Target, tubulin-specific chaperone A from Trypanosomatidae (possibly one domain of it): MSDSTEPTNRFASNLRQTEAPNEKTLRIKVSSLKRTIKDLEFAKREVEREQQRLEGYRQNDSDRVSQQAKVLDEAKMMVPDSVNRIMASLKDLSSYLEKEGSTVSNEELLELARAAISDGQAAVA
Starting binder, a minibinder of 67 residues: QLIEEFEEIFGSGYNGRDAILLFMKFLAKSQGKKWSEEEYEEWFRKNSYAIRRKFLDFRDWYYQNIQ

In silico complex, binder last:
Amino acid sequence: MSDSTEPTNRFASNLRQTEAPNEKTLRIKVSSLKRTIKDLEFAKREVEREQQRLEGYRQNDSDRVSQQAKVLDEAKMMVPDSVNRIMASLKDLSSYLEKEGSTVSNEELLELARAAISDGQAAVA
Amino acid sequence: QLIEEFEEIFGSGYNGRDAILLFMKFLAKSQGKKWSEEEYEEWFRKNSYAIRRKFLDFRDWYYQNIQ
């Protein structure tokens, strides 16, 4: 069954039931990359939050200082981990475009993929 | 059921710690356990990196397989 006959409209995309399998796969990979970029920003915010919590415990001479310092260190480890997840997603999407990009006729989706790749490259630079 | 629970966990918060807490409760429930809030905090304090990584792995699985 071919799904290529249904038009894709950006304003109506949430109502569409059909998309070619290669285009659905591309859309999933784009969404995944965009999510990993947000994860890095989240990881950085978590470090800031755990740092503030540590500072609060230190100011109050809390017996929780050493536990919180470990929690902060582990939050910091999520930053390079999140960078590695972006790089893996970049590779996955880029490889898919190299192999299957010529089969995708949806130009809007191709632009979304290229933009996401650009954003991911900038995030890890 | 499981889909609704994962939507609550992965779509729930503006605060990553809150989403992580929901995820820990999911993990504990799957082992037949109910813990106090202090027990969840202790678990997090001892294992936060592993829990955060597992959270991301489950979320990625959800988005790859539940669409």

The binder sits on a helical surface of the target. One part of that surface is strongly charged: Arg35, Lys38, Asp39, Glu46, Arg49, Glu50, Arg53, Glu74, Asp81 and Arg85 mix positive and negative side chains at close range. Among them lie less polar patches, formed by Phe42 and Ala43 on one side and by Val71, Ala75, Met77 and Met78 on the other. A binder here has to pair charges correctly and also cover the greasy spots.

The starting design does most of its work through its third helix. Binder Ser48 hydrogen-bonds to target Glu74 through both its side chain and its backbone. Next to it, Tyr49 packs against Glu74, Met77 and Met78, and its backbone also hydrogen-bonds to Glu74. Arg52 pairs with Glu46 and Glu50, and Arg53 with Asp81. Further along, Asp57 and Asp60 pair with Arg85, Asp60 also reaches Arg35, Arg59 pairs with Asp39, and Tyr63 lies against Arg35. From the second helix, Arg17 pairs with Glu50. All of these structures, and every statement about binding below, come from computation and not from experiment. At each step, one mutation is made on the baseline, the best design so far, and compared with it.

The first step is S48L, in the third helix. Predicted binding is much weaker, so the baseline stays as it is. Ser48 starts with its hydrogen bonds to Glu74; Leu48 loses them and only grazes Glu50. The binder also shifts on the target, Tyr49 loses its backbone hydrogen bond to Glu74, and Arg52 loses its pairing with Glu50. A likely reason is that leucine's larger, nonpolar side chain cannot replace serine's polar contact with an acidic residue.

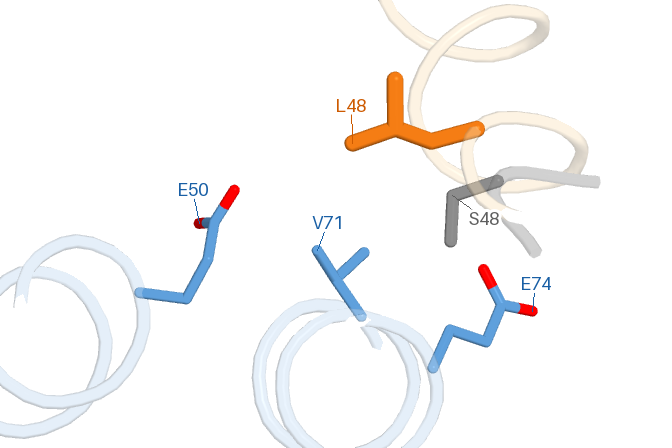
Close-up of S48L, with the old side chain in gray, the new one in orange, and target residues Glu50, Val71 and Glu74 in blue. Each close-up shows one of several predicted models, with close polar atoms joined by dashes; the text goes by what most predictions agree on, which may be fewer bonds.

Next comes F44R, one turn earlier in the same helix. The modelled interaction stays about as strong as before, and the mutation is not kept. Phe44 has only a slight contact with target Val71, whereas Arg44 forms a salt bridge with Glu46. The pose shifts: Arg17 and Ile20 now pack on Phe42, and Arg45 trades its contacts with Gln67 for a salt bridge with Glu50. Arginine's positive charge suits this acidic neighborhood, but the gains and losses seem to cancel out.

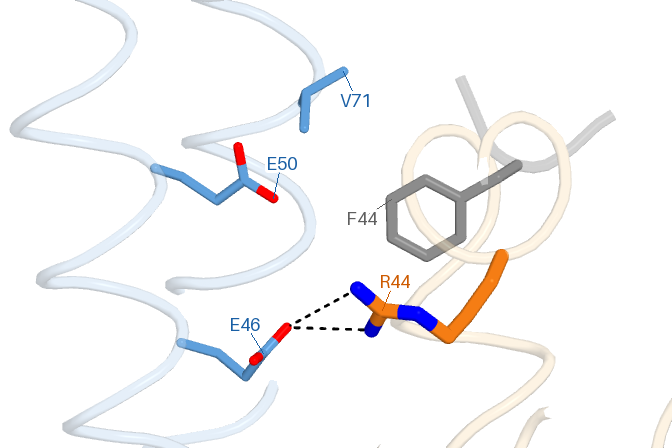
Close-up of F44R, with target residues Glu46, Glu50 and Val71.

The mutation N47V is in the third helix, just before Ser48. It is predicted to weaken binding greatly, and the baseline is unchanged. Asn47 makes only a faint contact with target Glu74, yet with Val47 the model no longer settles on a trustworthy placement of the binder. Without a reliable pose there are no new contacts to read, and the small old contact does not explain so large an effect.

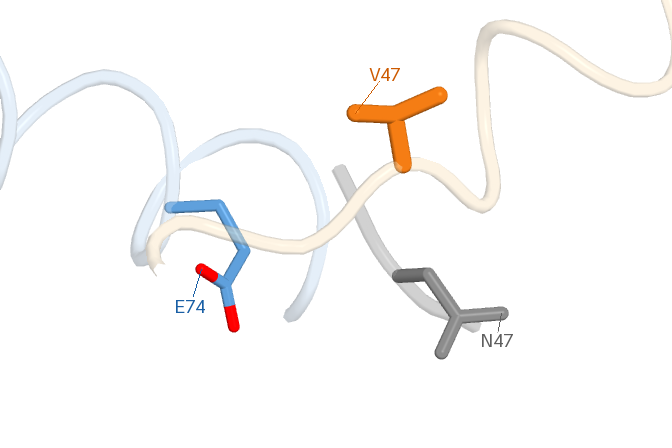
Close-up of N47V, with target residue Glu74.

At position 48 again, the step is S48V. The modelled interaction gets weaker, and Ser48 stays. The hydrogen bonds to Glu74 disappear, and Val48 has no lasting contact with the target. As the pose shifts, Tyr49 picks up a hydrogen bond and packing with Glu46, while Arg45 loses its contacts with Gln67. The side chain is smaller than leucine but just as unable to hydrogen-bond, which probably matters beside Glu74.

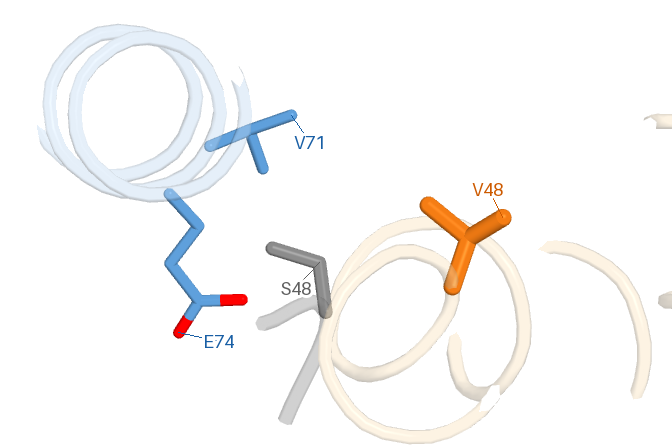
Close-up of S48V, with target residues Val71 and Glu74.

The step N15L moves to the loop before the second helix. Predicted binding is weaker, and the mutation is dropped. Asn15 has no steady contact with the target, while Leu15 packs on Asp39 and Phe42. Elsewhere, Arg53 loses its packing on Met78. The result is instructive because a new contact comes with a worse prediction; the contacts themselves do not show why.

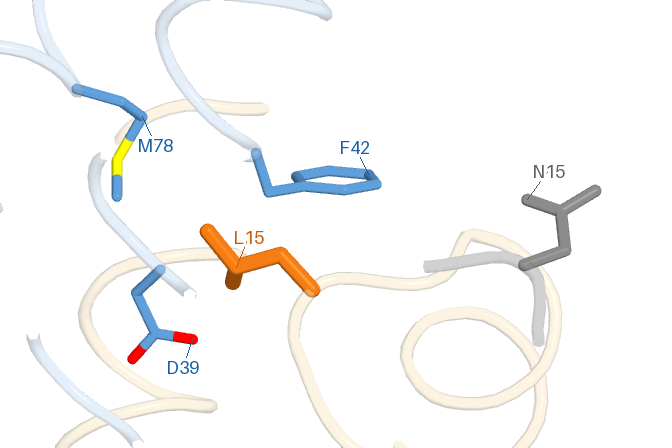
Close-up of N15L, with the old binder laid onto the new pose and target residues Asp39, Phe42 and Met78.

S48I places another branched, nonpolar side chain at position 48. It is predicted to weaken binding, so the baseline keeps its serine. Ile48, like Val48, finds no steady partner on the target. Tyr49 again gains contacts with Glu46, but this time it loses its backbone hydrogen bond to Glu74, and Arg45 lets go of Gln67. Lost polarity is again the simplest explanation.

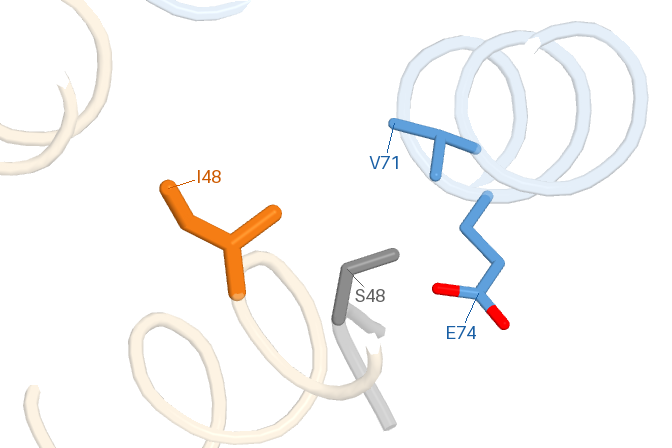
Close-up of S48I, with target residues Val71 and Glu74.

Y63M changes the far end of the third helix. The modelled interaction gets weaker, and Tyr63 is retained. Both side chains pack on target Arg35, so the direct contact survives in name. Away from the mutation, Arg45 loses its hydrogen bond to Gln67 and Arg52 its salt bridge with Glu50. One possible reason is that an aromatic ring makes a better partner for the positively charged Arg35 than methionine does.

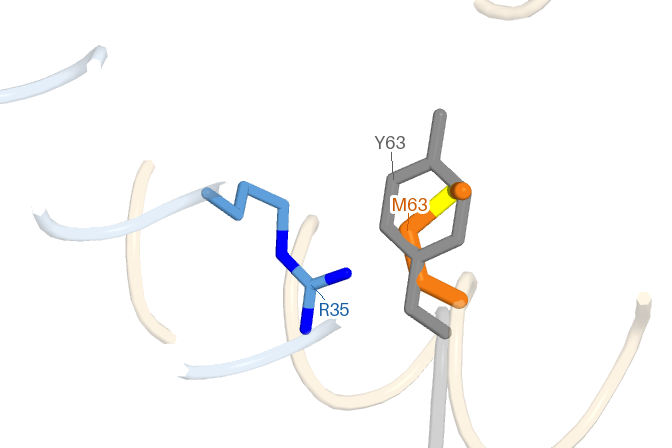
Close-up of Y63M, with target residue Arg35.

Y49R replaces the tyrosine at the center of the interface. Predicted binding is much weaker, and the mutation is rejected. Tyr49 packs on Glu74, Met77 and Met78; Arg49 keeps to Glu74 and forms salt bridges with Glu74 and Asp81, but its packing on the two methionines is gone. The backbone hydrogen bond to Glu74 goes too. New charge pairs evidently do not make up for these losses in the model, perhaps because a charged side chain is a poor cover for nonpolar methionines.

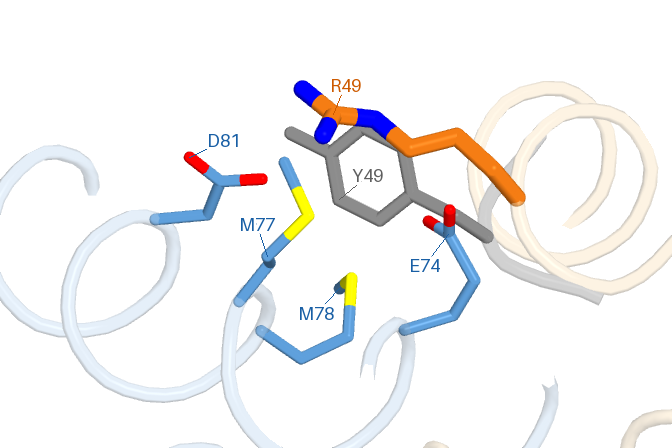
Close-up of Y49R, with target residues Glu74, Met77, Met78 and Asp81.

R59P lies further along the third helix. Predicted binding drops sharply, and the baseline stands. Arg59 forms a salt bridge with Asp39 and packs on Arg35, despite the like charges there. With Pro59, the model gives no placement that can be relied on. Proline tends to disrupt the middle of a helix, and it also removes the charge that pairs with Asp39; this mutation cannot separate the two effects.

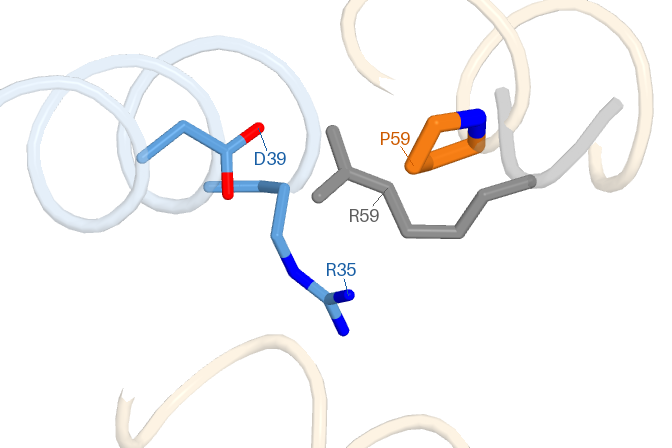
Close-up of R59P, with target residues Arg35 and Asp39.

N15P returns to the loop. The modelled interaction gets stronger, and the mutation is carried forward: the baseline now has Pro15. Neither Asn15 nor Pro15 has a steady contact with the target, so the benefit is indirect. Its neighbor Tyr14 now packs on Asp39, Ala43 and Glu46, while Arg52 loses its salt bridge with Glu50 and Arg53 its packing on Met78. Proline is more rigid than asparagine or leucine, and may help hold the loop in a shape that lets Tyr14 reach the target.

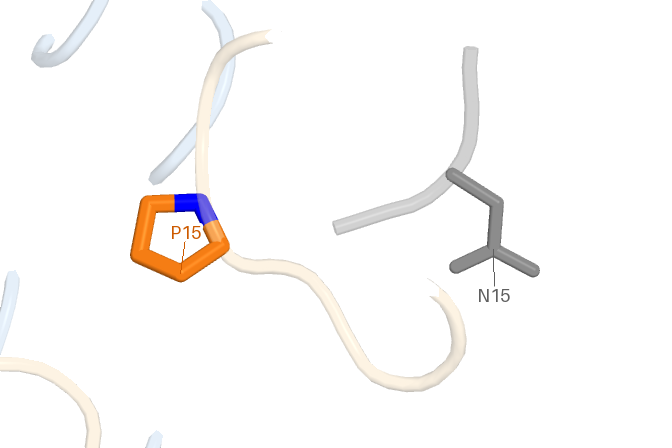
Close-up of N15P, with the old binder laid onto the new pose; no target residue is close enough to be drawn.

On this new baseline, the step is F44Y. Predicted binding is weaker, and Phe44 remains. Both the phenylalanine and the tyrosine pack on target Val71, so the local contact hardly changes. The recorded difference is next door, where Ser48 loses its hydrogen bond to Glu74. That fits the weaker prediction, though the contacts do not show how the added hydroxyl would cause it.

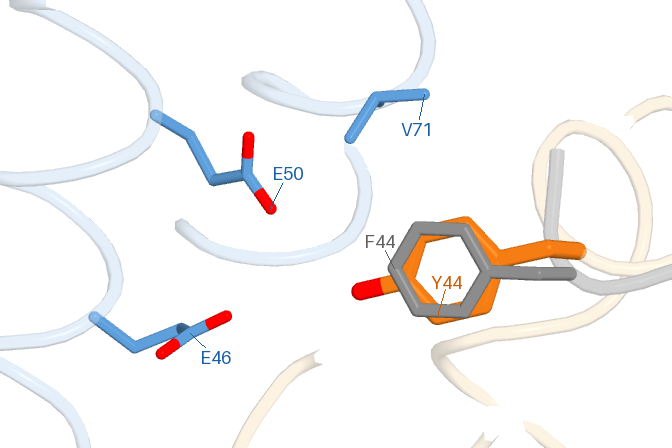
Close-up of F44Y, with target residues Glu46, Glu50 and Val71.

R52F swaps a charged side chain for an aromatic one in the third helix. It is predicted to strengthen binding and is carried forward, so the baseline now has both Pro15 and Phe52. Arg52 had a salt bridge with Glu46 and packed on Met78. Phe52 gives up the salt bridge, keeps Met78, and adds packing on Asp39 and Phe42. The pose shifts as well: Pro15 now touches Asp39 and Phe42, and Tyr14 moves from Asp39, Phe42 and Ala43 to Lys38. A large nonpolar ring probably suits the surface between Phe42 and Met78 better than a charged chain.

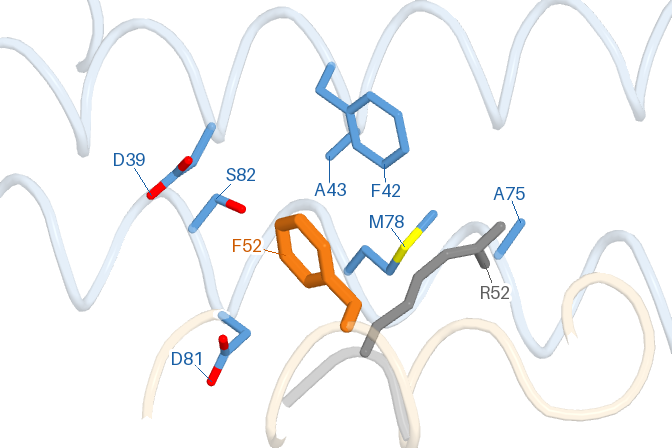
Close-up of R52F, with target residues Asp39, Phe42, Ala43, Ala75, Met78, Asp81 and Ser82.

S48E tests an acidic side chain at position 48. The modelled interaction becomes much weaker, and the baseline keeps Ser48. In this baseline the serine side chain hydrogen-bonds to the backbone of Ala75 and packs on Met78. Glu48 loses both contacts; it gains a salt bridge with target Arg49 but comes close to Glu46 and Glu50, which carry the same charge. That repulsion is a plausible cause, and Arg45 also loses its salt bridge with Glu50.

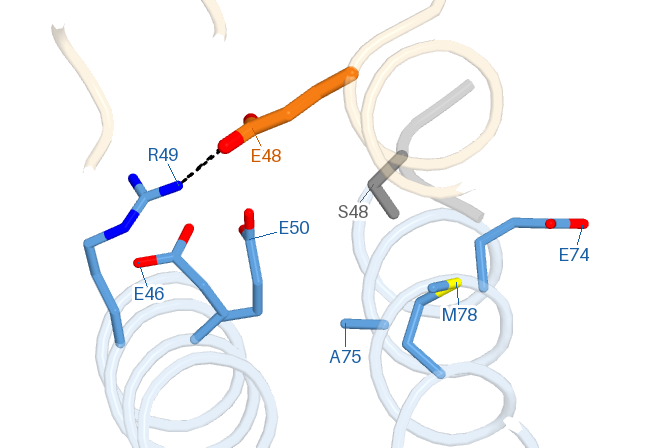
Close-up of S48E, with target residues Glu46, Arg49, Glu50, Glu74, Ala75 and Met78.

N47K comes next, again beside Ser48. Predicted binding is much weaker, and Asn47 stays. The asparagine only brushes Glu74, and Lys47 has no steady contact at all, even though its positive charge might have been expected to suit an acidic neighbor. The pose shifts, Pro15 loses its packing on Asp39, and Arg17 loses its salt bridge with Glu46. Tyr49 gains hydrogen bonds to Glu46 and Glu50, so the contacts give a mixed picture and no clear cause.

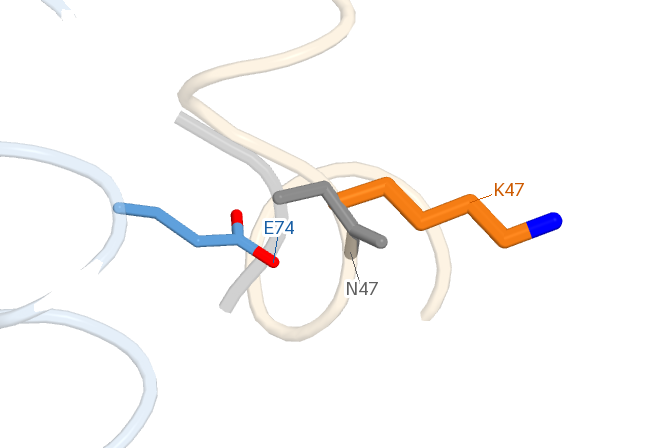
Close-up of N47K, with target residue Glu74.

Y49F removes only the hydroxyl from the central tyrosine. Predicted binding is essentially unchanged, and the baseline is not updated. Phe49 keeps the packing on Glu74, Met77, Met78 and Asp81, along with the backbone hydrogen bond to Glu74. The one listed loss is Arg17's salt bridge with Glu46. This suggests that the aromatic ring matters here and the hydroxyl contributes little.

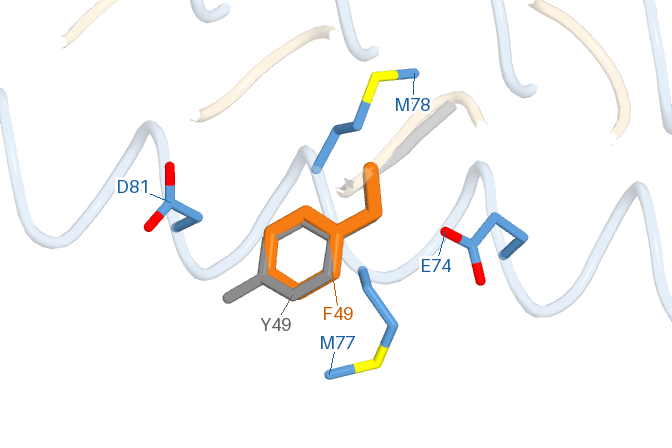
Close-up of Y49F, with target residues Glu74, Met77, Met78 and Asp81.

F44Y is now repeated on the baseline that contains Phe52. This time the modelled interaction holds level, and Phe44 is kept. Phe44 packs on target Phe42, whereas Tyr44 packs on Glu46 and hydrogen-bonds to it; Ser48 loses its packing on Met78. The polar gain appears to offset what is lost. The same mutation looked worse before R52F, a reminder that its effect depends on the surrounding design.

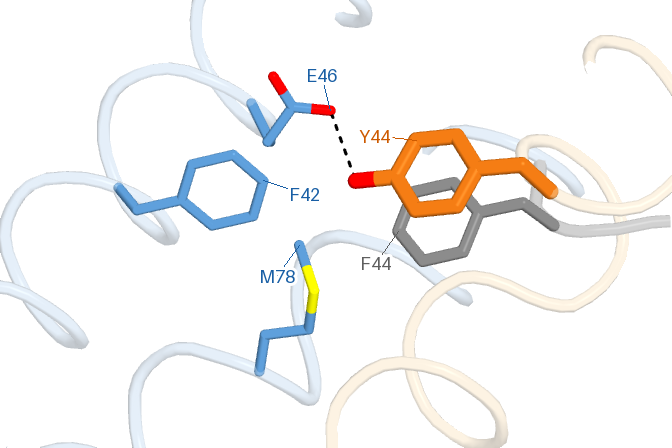
Close-up of F44Y on the baseline with Phe52, with target residues Phe42, Glu46 and Met78.

R53E reverses a charge in the third helix. Predicted binding is much weaker, and Arg53 stays. In this baseline Arg53 only lightly touches Asp81 and Arg85, but with Glu53 the model finds no dependable pose. A negative side chain near Asp81 may be repelled, although Arg85 close by could have offered an attraction, so the explanation is tentative.

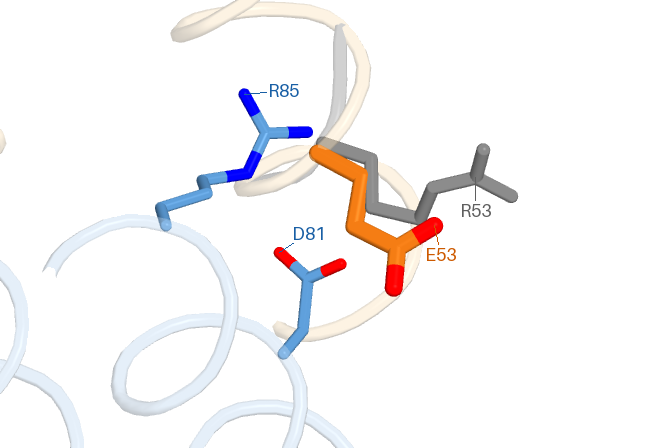
Close-up of R53E, with the variant laid onto the earlier design's pose and target residues Asp81 and Arg85.

The best design overall is the starting binder with N15P + R52F, and its predicted binding is much stronger than the start's: QLIEEFEEIFGSGYPGRDAILLFMKFLAKSQGKKWSEEEYEEWFRKNSYAIFRKFLDFRDWYYQNIQ

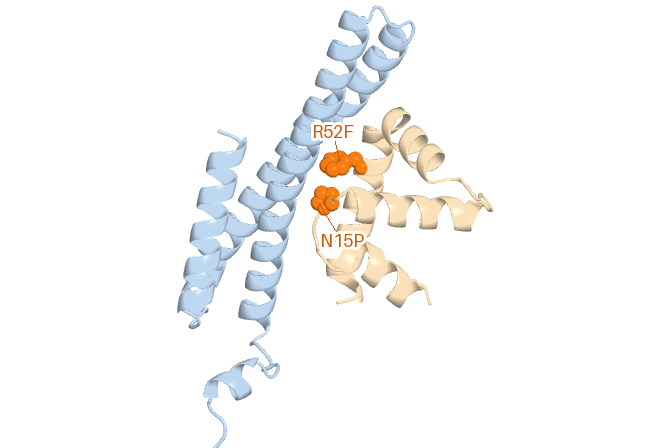
The whole final complex, with the target in pale blue, the binder in pale orange, and the side chains that differ from the start as orange spheres.

What does this target want from a binder? The predictions favor a third helix that covers the greasy patches and keeps its charges matched. At position 49 they favor an aromatic ring over Met77 and Met78: tyrosine and phenylalanine do about equally well, and arginine does badly. At position 52, phenylalanine is preferred to arginine, apparently because it can cover Phe42 and Met78 together, although it was tried only with Pro15 in place.

Position 48 calls for a small polar side chain. Serine outdoes leucine, valine, isoleucine and glutamate, so neither greasy bulk nor negative charge is advisable there. Asparagine is best left at 47, where valine and lysine both do badly for reasons the contacts do not reveal. Position 44 is more forgiving: arginine is tolerated, and tyrosine is neutral or worse depending on the baseline.

Around the edges, the predictions favor tyrosine over methionine against Arg35 at position 63, and arginine over glutamate at 53. Arg59 pairs with Asp39, but only proline was tried in its place, so the lesson is to avoid proline there, not that the charge is proven essential. Asp57 and Asp60 face Arg85 in the final model, a sensible charge match that no mutation tested. In the loop, proline at 15 is favored while leucine is not, even though leucine makes more direct contact. A new contact or salt bridge is therefore not enough by itself: it has to come without disturbing the packing and polar contacts that the rest of the interface relies on.